Binder design against a bacterial YbhB/YbcL family protein

A tryptophan on a β-strand, neighboured by leucines and phenylalanines, marks this site on a bacterial Raf kinase inhibitor-like protein of the YbhB/YbcL family. The structures and binding effects described here come from computation rather than measurement.

Target sequence: MQTIPIEHRHTDVGGKNQSPPLQWTDPPGPTKTFALVCVDPDAPGGDFVHWVVYNLPAETRRLDGGLSREPTLANGSSQGKNDFDQIGYDGPAPPPGKPHHYIFRLYALDTKLNLPAEATREQLEKAMQGHIVGQAELVGVYEHKE

Starting minibinder, 72 residues: NRNNYMELIFFRPDTVKGVSVDLEYDEEDGEEYYVLRIYYKDGSEQEHDFDAEDYDQALEAAAIVEKAIENQ

Structure prediction before any mutation:
């Protein structure tokens, strides 16, 4: 598994808190939009949401690193609320002692979602039901050592 | 270049039956590379090439597919 680079770790662990650059190819033919979530399932309270993105246009094939923290991005997509209670991406800041997995999951959807900006992961997942035509996943790892 | 971007690979988790990472040679330059192959229950396949230095990324993608098979 790829260790999350320091640029993409939270400032609390010495990183720069920048979103990672992501890319993809060959989405399913009926794709109208994409959605992306980043979740740490290893957090003490269960799933901890680091990033929510939705309504990425169908032609999107990459996200450059260091995206702004605005509720609406320049391409017209939206960013939701993460479990730091912030909009956009916040990087890993796990307690020390064990590695955590940061799962980036990309959904190809057959519709634009009728969601406001700042939606939660739960609202996004509910809105996506019945519309997912493809899925991609990438796992980063990071362990905070004391 | 590709080192700047992390790659997400689409697949269909509900119909996948198998996955492999195969070592191959490029005919034109003789360089080694890896091919991730995803096998579906309907007999179709999906391939994704990785440069030799990206072997760990290919293995990670394969592990994601294997987990999807386990969760069916």
């Amino acid at each position: 598994m790829q260790t999350i680079p320091i640029e993409h770790r939270h400032t609390d662990v010495g990183g720069k808190n920048q979103s990672p650059p992501l890319q993809w190819t060959d989405p399913p033919g009926p794709t109208k939009t994409f959605a992306l979530v980043c979740v740490d399932p290893d957090a003490p309270g269960g799933d901890f949401v680091h990033w929510v993105v939705y309504n990425l246009p169908a032609e999107t094939r990459r996200l450059d690193g260091g995206l702004s923290r605005e509720p609406t991005l320049a391409n017209g997509s939206s960013q939701g609320k993460n479990d730091f209670d912030q909009i956009g991406y916040d990087g890993p800041a796990p307690p020390p002692g064990k590695p955590h997995h940061y799962i980036f999951r990309l959904y190809a959807l057959d519709t634009k979602l009728n969601l406001p900006a700042e939606a939660t992961r739960e609202q996004l997942e509910k809105a996506m039901q019945g519309h997912i035509v493809g899925q991609a996943e990438l796992v980063g790892v990071y362990e905070h050592k004391e | 270049n590709r080192n700047n971007y992390m790659e997400l690979i689409f697949f269909r988790p509900d119909t996948v039956k198998g996955v492999s990472v195969d070592l191959e040679y490029d005919e034109e330059d003789g360089e080694e590379y890896y091919v991730l192959r995803i096998y579906y229950k309907d007999g179709s396949e999906q391939e994704h090439d990785f440069d030799a230095e990206d072997y760990d990324q290919a293995l990670e993608a394969a592990a994601i597919v294997e987990k999807a098979i386990e969760n069916q």

The binder's first strand pairs through its backbone with target Pro21 and Gln23, and the following loop does so with target Gln135. Binder Leu8 and Phe10 lie against target Trp24 and its nonpolar neighbours. All replacements are in the binder, and each variant is built on and compared with the running best, initially the starting design.

The first variant combines Met6Gly, Ile9Glu and Glu60His. Met6 rests on target Gln2, Pro5, Pro20, Leu22 and Leu138, Ile9 grazes target Gln135 to Glu137, and Glu60 touches target Met1. Predicted affinity decreases sharply, and no reliable complex emerges. Glycine may loosen the strand and strip its packing, though the other replacements could share the blame.

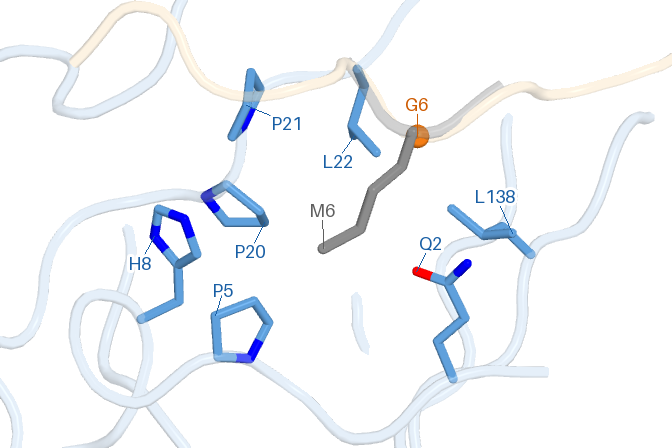
Met6Gly near target Pro5, Pro20, Leu22 and Leu138, with the old side chain gray, the new one orange and target residues blue. These views use one predicted model apiece and draw its polar contacts as dashes; the discussion ignores those that don't recur across predictions.

Ile64Glu changes a helix residue that leans on target Glu137. It is expected to reduce affinity. The glutamate keeps that contact but brings negative charges together, so repulsion is the likely cause.

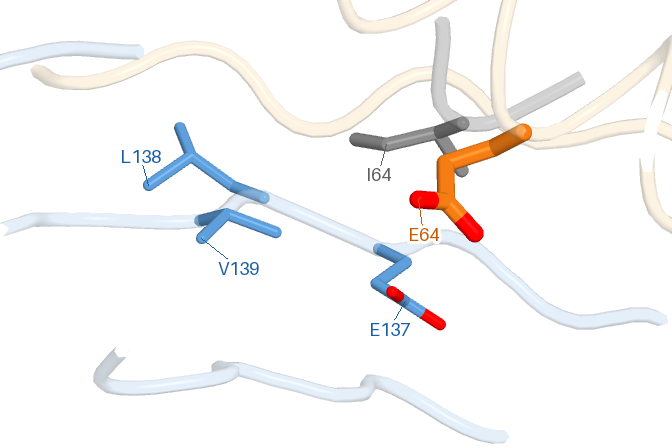
Ile64Glu with target Glu137, Leu138 and Val139.

Met6Lys revisits the strand residue lying across target Pro5, Pro20 and Leu22. Predicted affinity is about unchanged, and the variant is not kept. Lysine retains target Gln2, Leu138 and the backbone bond to Gln23, but loses the other contacts. Binder Glu7 gains a hydrogen bond to target Thr25, which may compensate.

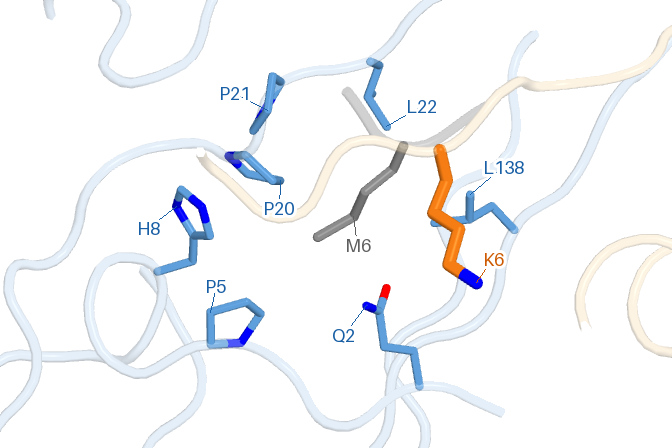
Met6Lys among target Gln2, Pro5, Pro20, Leu22 and Leu138.

Ile9Pro alters the loop residue that grazes target Gln135 to Glu137. It is predicted to diminish binding. Binder residues 8 and 10 gain backbone hydrogen bonds to target Thr25, but Met6 loses target Pro5 and Leu22, and Leu8 loses target Leu106. The rigid proline may pull its neighbours out of their best packing.

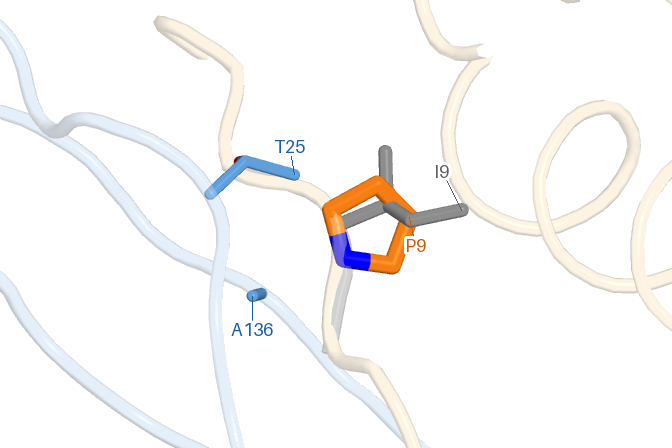
Ile9Pro with target Thr25 and Ala136.

His48Asp lies on the binder's fourth strand, where histidine only brushes target Thr25. Predicted affinity increases, and this becomes the running best. Aspartate's own contact is just as faint, but binder residues 8 to 10 settle against target Thr25 with new backbone hydrogen bonds, while Leu8 loses target Trp24 and Leu106. The benefit seems indirect, and since Ile9Pro produces similar bonds, they cannot fully explain it.

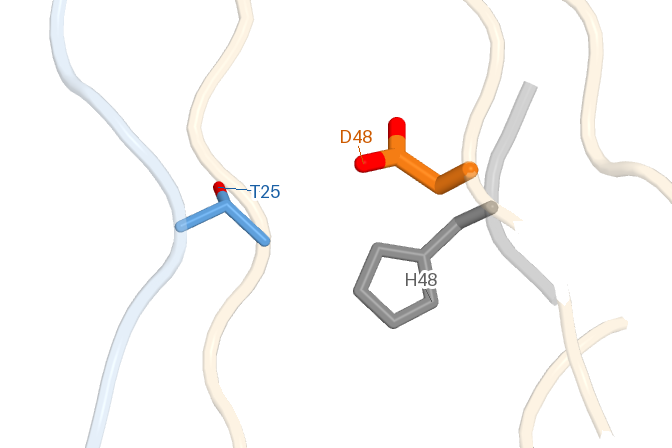
His48Asp beside target Thr25.

Met6Gln, Glu7Pro, Leu8Ile and Phe10Trp come together. Met6 and Leu8 flank target Leu22 and Leu138, Glu7 touches target Gln23, and Phe10 fills the pocket around target Trp24, Phe34 and Leu106. The combination is expected to reduce affinity greatly, leaving no credible docked arrangement. Proline may distort the paired strand and tryptophan may overfill the pocket, but neither is tested alone.

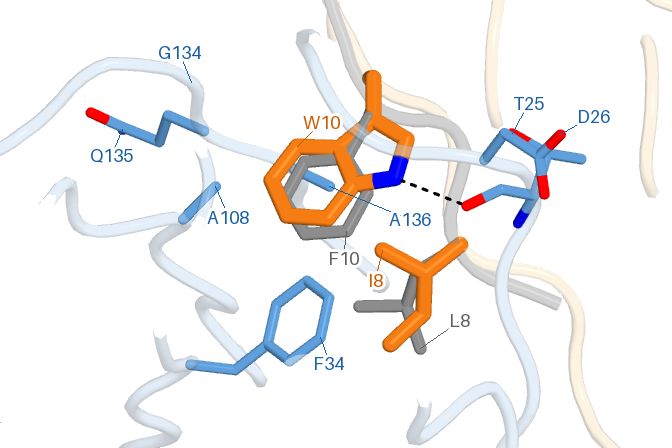
Phe10Trp and Leu8Ile near target Thr25, Phe34, Ala108 and Ala136.

Glu7Thr, Phe11Asp and Glu60Ile replace residues that respectively touch target Gln23, pair with and rest on target Gln135, and hydrogen-bond to the backbone of target Met1. Predicted affinity falls steeply, and the binder cannot be placed with confidence. Trading an aromatic ring for a charge at position 11 may unsettle the loop, although the cause is not isolated.

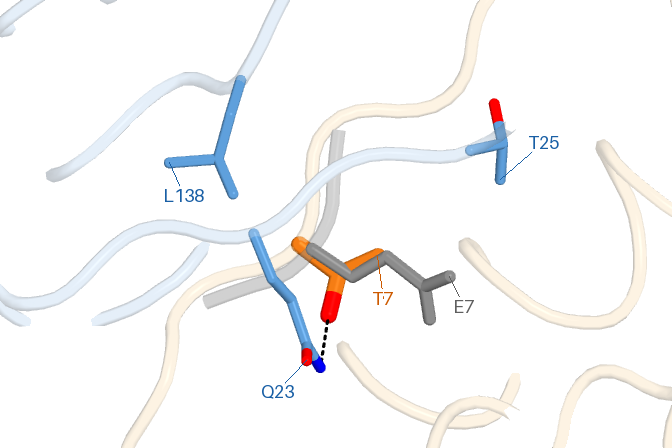
Glu7Thr with target Gln23, Thr25 and Leu138.

The next variant carries Met6Tyr, Leu8Met and Ile9Val. Met6 covers target Pro5, Pro20 and Leu22, Leu8 meets target Leu22 and Ala136 to Leu138, and Ile9 rests on target Thr25. Together they are predicted to boost binding, and all are carried forward. Tyr6 lies against target Met1, Pro20, Pro21 and Leu138, Met8 additionally reaches target Trp24, Phe104 and Leu106, and Val9 stays on Thr25. Flexible methionine probing the hydrophobic core and a ring against prolines are both plausible contributors.

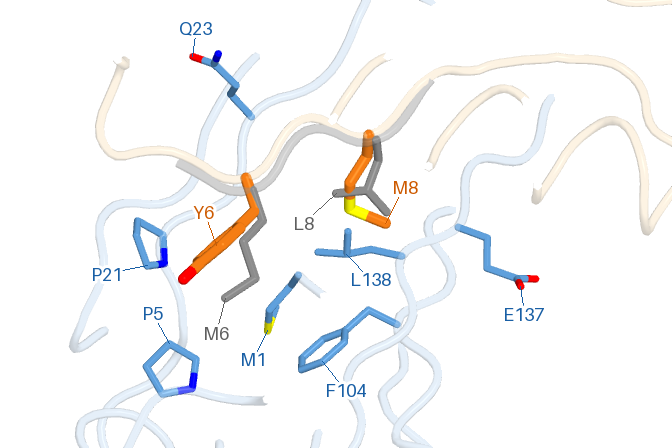
Leu8Met and Met6Tyr near target Met1, Pro21, Phe104 and Leu138.

Asn3Asp, Tyr5Phe, Glu7Asp and Phe11Leu follow. Asn3 has no lasting contact, Tyr5 rests on target Pro21 to Gln23 and Arg62 while hydrogen-bonding to target Asp64, Glu7 bonds to target Gln23, and Phe11 pairs with target Gln135. A large decrease in affinity is predicted, with no dependable binding mode. Phenylalanine lacks the hydroxyl suited to target Asp64, and the added acid at position 3 could also be unwelcome.

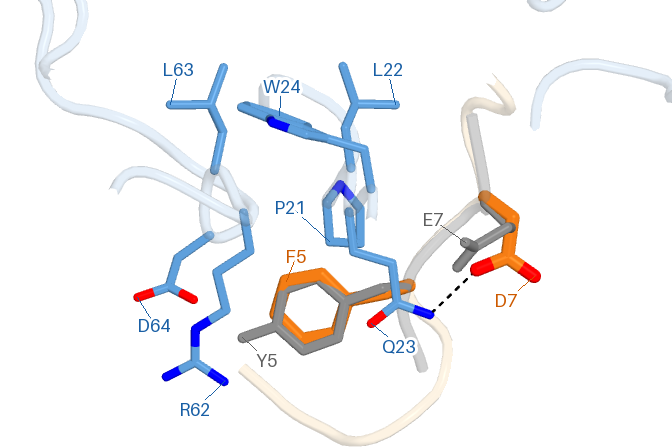
Tyr5Phe and Glu7Asp near target Pro21, Gln23, Arg62 and Asp64.

Among Asn3Lys, Glu7Phe, Val9Ile and Asp51Tyr, only Glu7 and Val9 start with steady contacts, to target Gln23 and Thr25 respectively. Predicted affinity decreases. Phe7 rests on both target residues but cannot supply the former hydrogen bond, Ile9 stays on Thr25, and binder Phe10 loses target Tyr107. A nonpolar ring may suit this polar surface poorly.

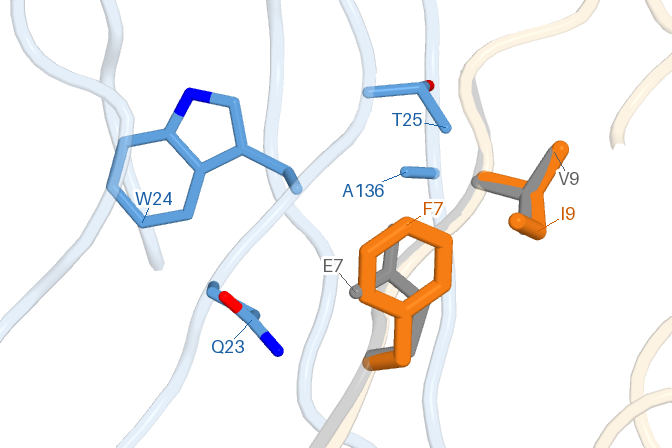
Glu7Phe and Val9Ile with target Gln23, Trp24, Thr25 and Ala136.

Tyr6Trp enlarges the ring lying against target Met1, Pro20, Pro21 and Leu138. This alone is expected to reduce affinity severely, and no convincing complex remains. Since methionine, lysine and tyrosine are all accommodated, the broader indole probably does not fit beside the paired backbones.

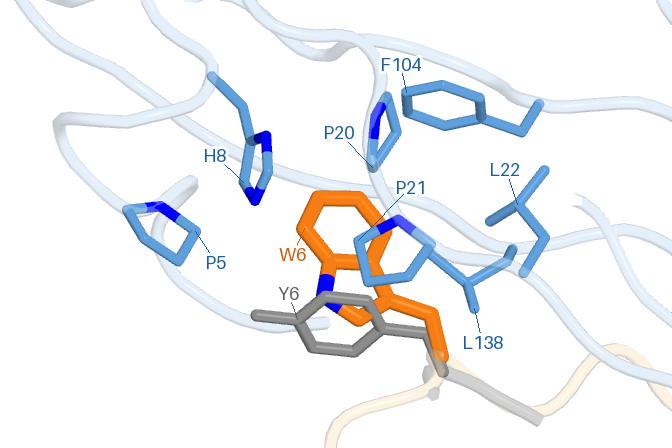
Tyr6Trp among target Pro5, Pro20, Pro21, Leu22 and Leu138.

Another variant joins Asn4Gly, Glu7Lys, Phe10Leu and Glu60Ser. Asn4 grazes target Pro21, Glu7 and Glu60 hydrogen-bond to target Gln23 and Met1 respectively, and Phe10 occupies the Trp24 pocket. The set is expected to enhance affinity and becomes the running best. Leu10 keeps target Trp24, Pro27, Phe34 and Leu106 but gives up Tyr107, Ala108 and Gly134, while binder Met8 gains target Leu36. Lys7 rests on target Gln23, Gly4 still grazes Pro21, and Ser60 makes no steady contact. A smaller pocket residue may let the strand sit deeper, and shedding negative charge may help, but the effects cannot be separated.

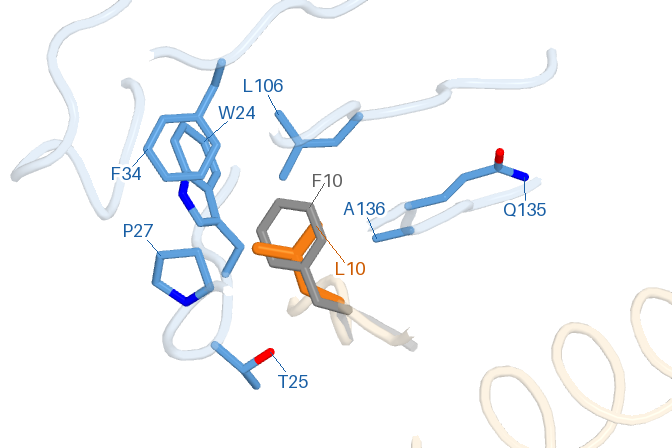
Phe10Leu among target Trp24, Pro27, Phe34, Leu106 and Ala136.

Tyr6Leu, Lys7Arg, Phe11Met and Pro13Phe affect the ring on target Pro20 and Pro21, the lysine on target Gln23, and the loop residues on target Gln135. Predicted affinity decreases greatly. Phe13 gains target Ile132 and Val133, and Met11 holds Gln135, but Leu6 no longer covers the prolines, Arg7 makes only glancing contacts, and binder Met8 trades target Leu22 for Trp24. The loop's gains apparently fail to offset a poorer fit along the strand.

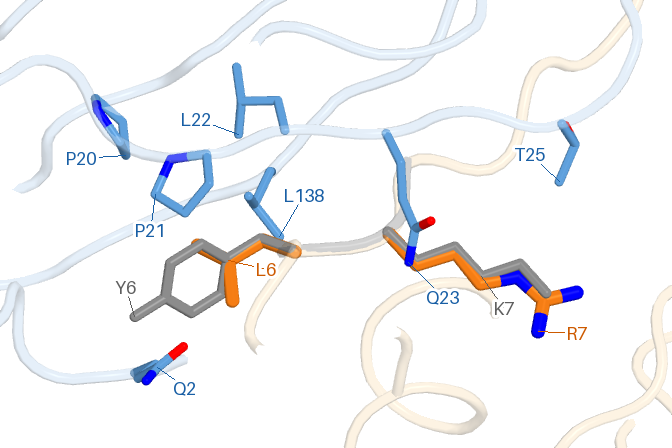
Tyr6Leu and Lys7Arg near target Pro20, Pro21, Gln23 and Leu138.

Val9Thr and Asp48Gln, both at residues now resting on target Thr25, accompany Asp56Val and Lys67Tyr at helix positions without steady contacts. The variant is predicted to diminish binding substantially. Thr9 only skims target Thr25, Gln48 keeps that contact, and Val56 gains target Gln2. Losing the previously helpful Asp48 may matter, but these modest contact changes do not explain so large a drop.

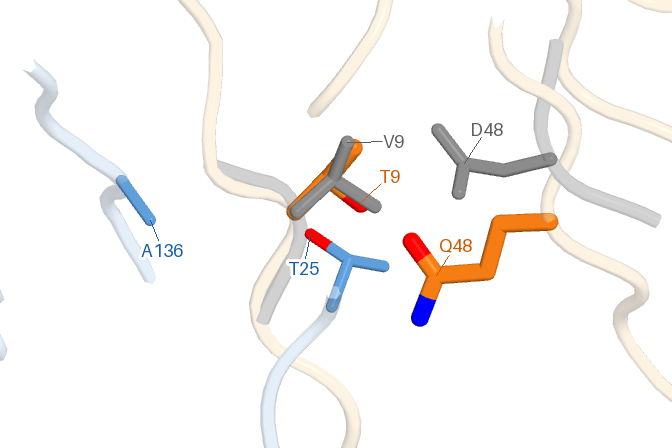
Val9Thr and Asp48Gln with target Thr25 and Ala136.

Asn3Ser, Val9Ala, Phe11Asp and Pro13Glu replace an asparagine now hydrogen-bonded to target Gln23, the valine on target Thr25, and the residues on target Gln135. Predicted affinity drops sharply, with no trustworthy placement of the binder. Both variants containing Phe11Asp end this way, suggesting that acid suits this loop poorly, though each carries other replacements.

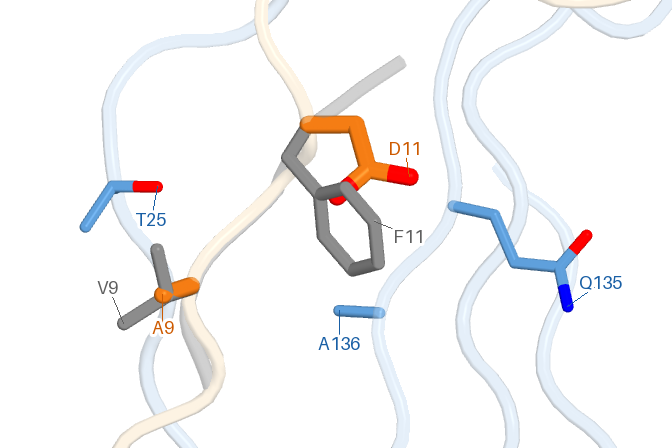
Val9Ala and Phe11Asp with target Thr25, Gln135 and Ala136.

Arg12Lys changes a loop residue that just reaches target Val133. Expected affinity holds about level, so arginine stays. Lysine brushes target Pro28 and Val133, consistent with a peripheral position where either basic side chain serves.

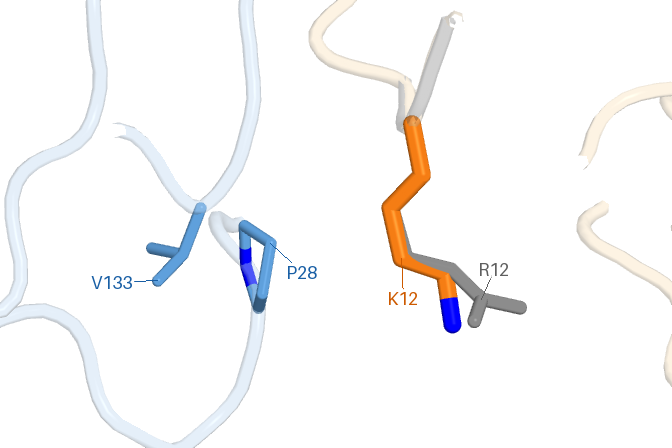
Arg12Lys beside target Pro28 and Val133.

Leu10Ala, Asp48Gln, Ile64Leu and Lys67Ala are combined. Leu10 fills the Trp24 pocket, Asp48 touches target Thr25, Ile64 touches target Glu137, and Lys67 has no steady partner. Predicted affinity decreases by a wide margin. Gln48 and Leu64 keep their contacts, whereas Ala10 retains only its backbone bond to target Thr25. The emptied pocket is the likeliest cause, although Asp48Gln also appears in an earlier variant with a large predicted loss.

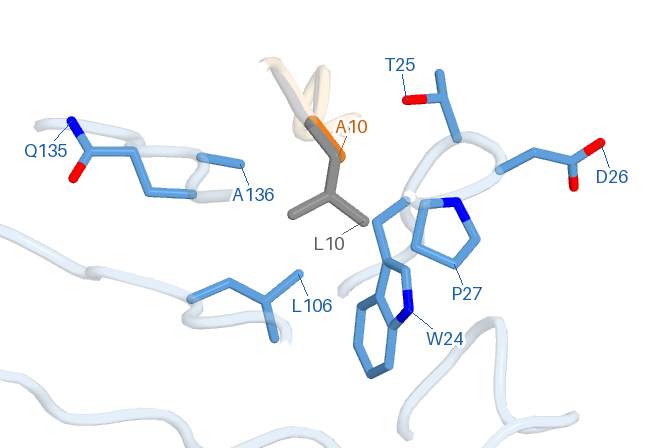
Leu10Ala among target Trp24, Pro27, Leu106 and Ala136.

The best design overall carries Asn4Gly, Met6Tyr, Glu7Lys, Leu8Met, Ile9Val, Phe10Leu, His48Asp and Glu60Ser. Its modelled interface is confident, and its predicted affinity is far above that of the starting design.

Final sequence: NRNGYYKMVLFRPDTVKGVSVDLEYDEEDGEEYYVLRIYYKDGSEQEDDFDAEDYDQALSAAAIVEKAIENQ

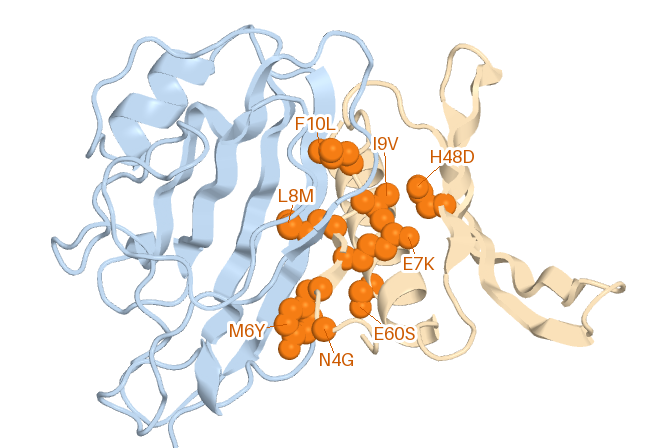
The final complex, with the target pale blue, the binder pale orange and side chains that differ from the start as orange spheres.

The predictions favor a binder whose residues 6 to 11 make backbone hydrogen bonds with target Pro21, Gln23, Thr25 and Gln135, anchored by well-fitted hydrophobic side chains. They favor methionine at binder position 8, reaching target Leu36, Phe104 and Leu106, and leucine at position 10, against target Trp24 and Phe34. Tyrosine suits position 6 over the target's prolines and position 5 beside target Asp64. Lys7, Val9, Phe11, Asp48 and a nonpolar residue at 64 complete the favored set, while position 12 accepts lysine or arginine. The clearest things to avoid are tryptophan at 6, proline at 9 and an acid facing target Glu137. Evidence from combined replacements also argues, less firmly, against glycine at 6, proline at 7, alanine or tryptophan at 10 and aspartate at 11.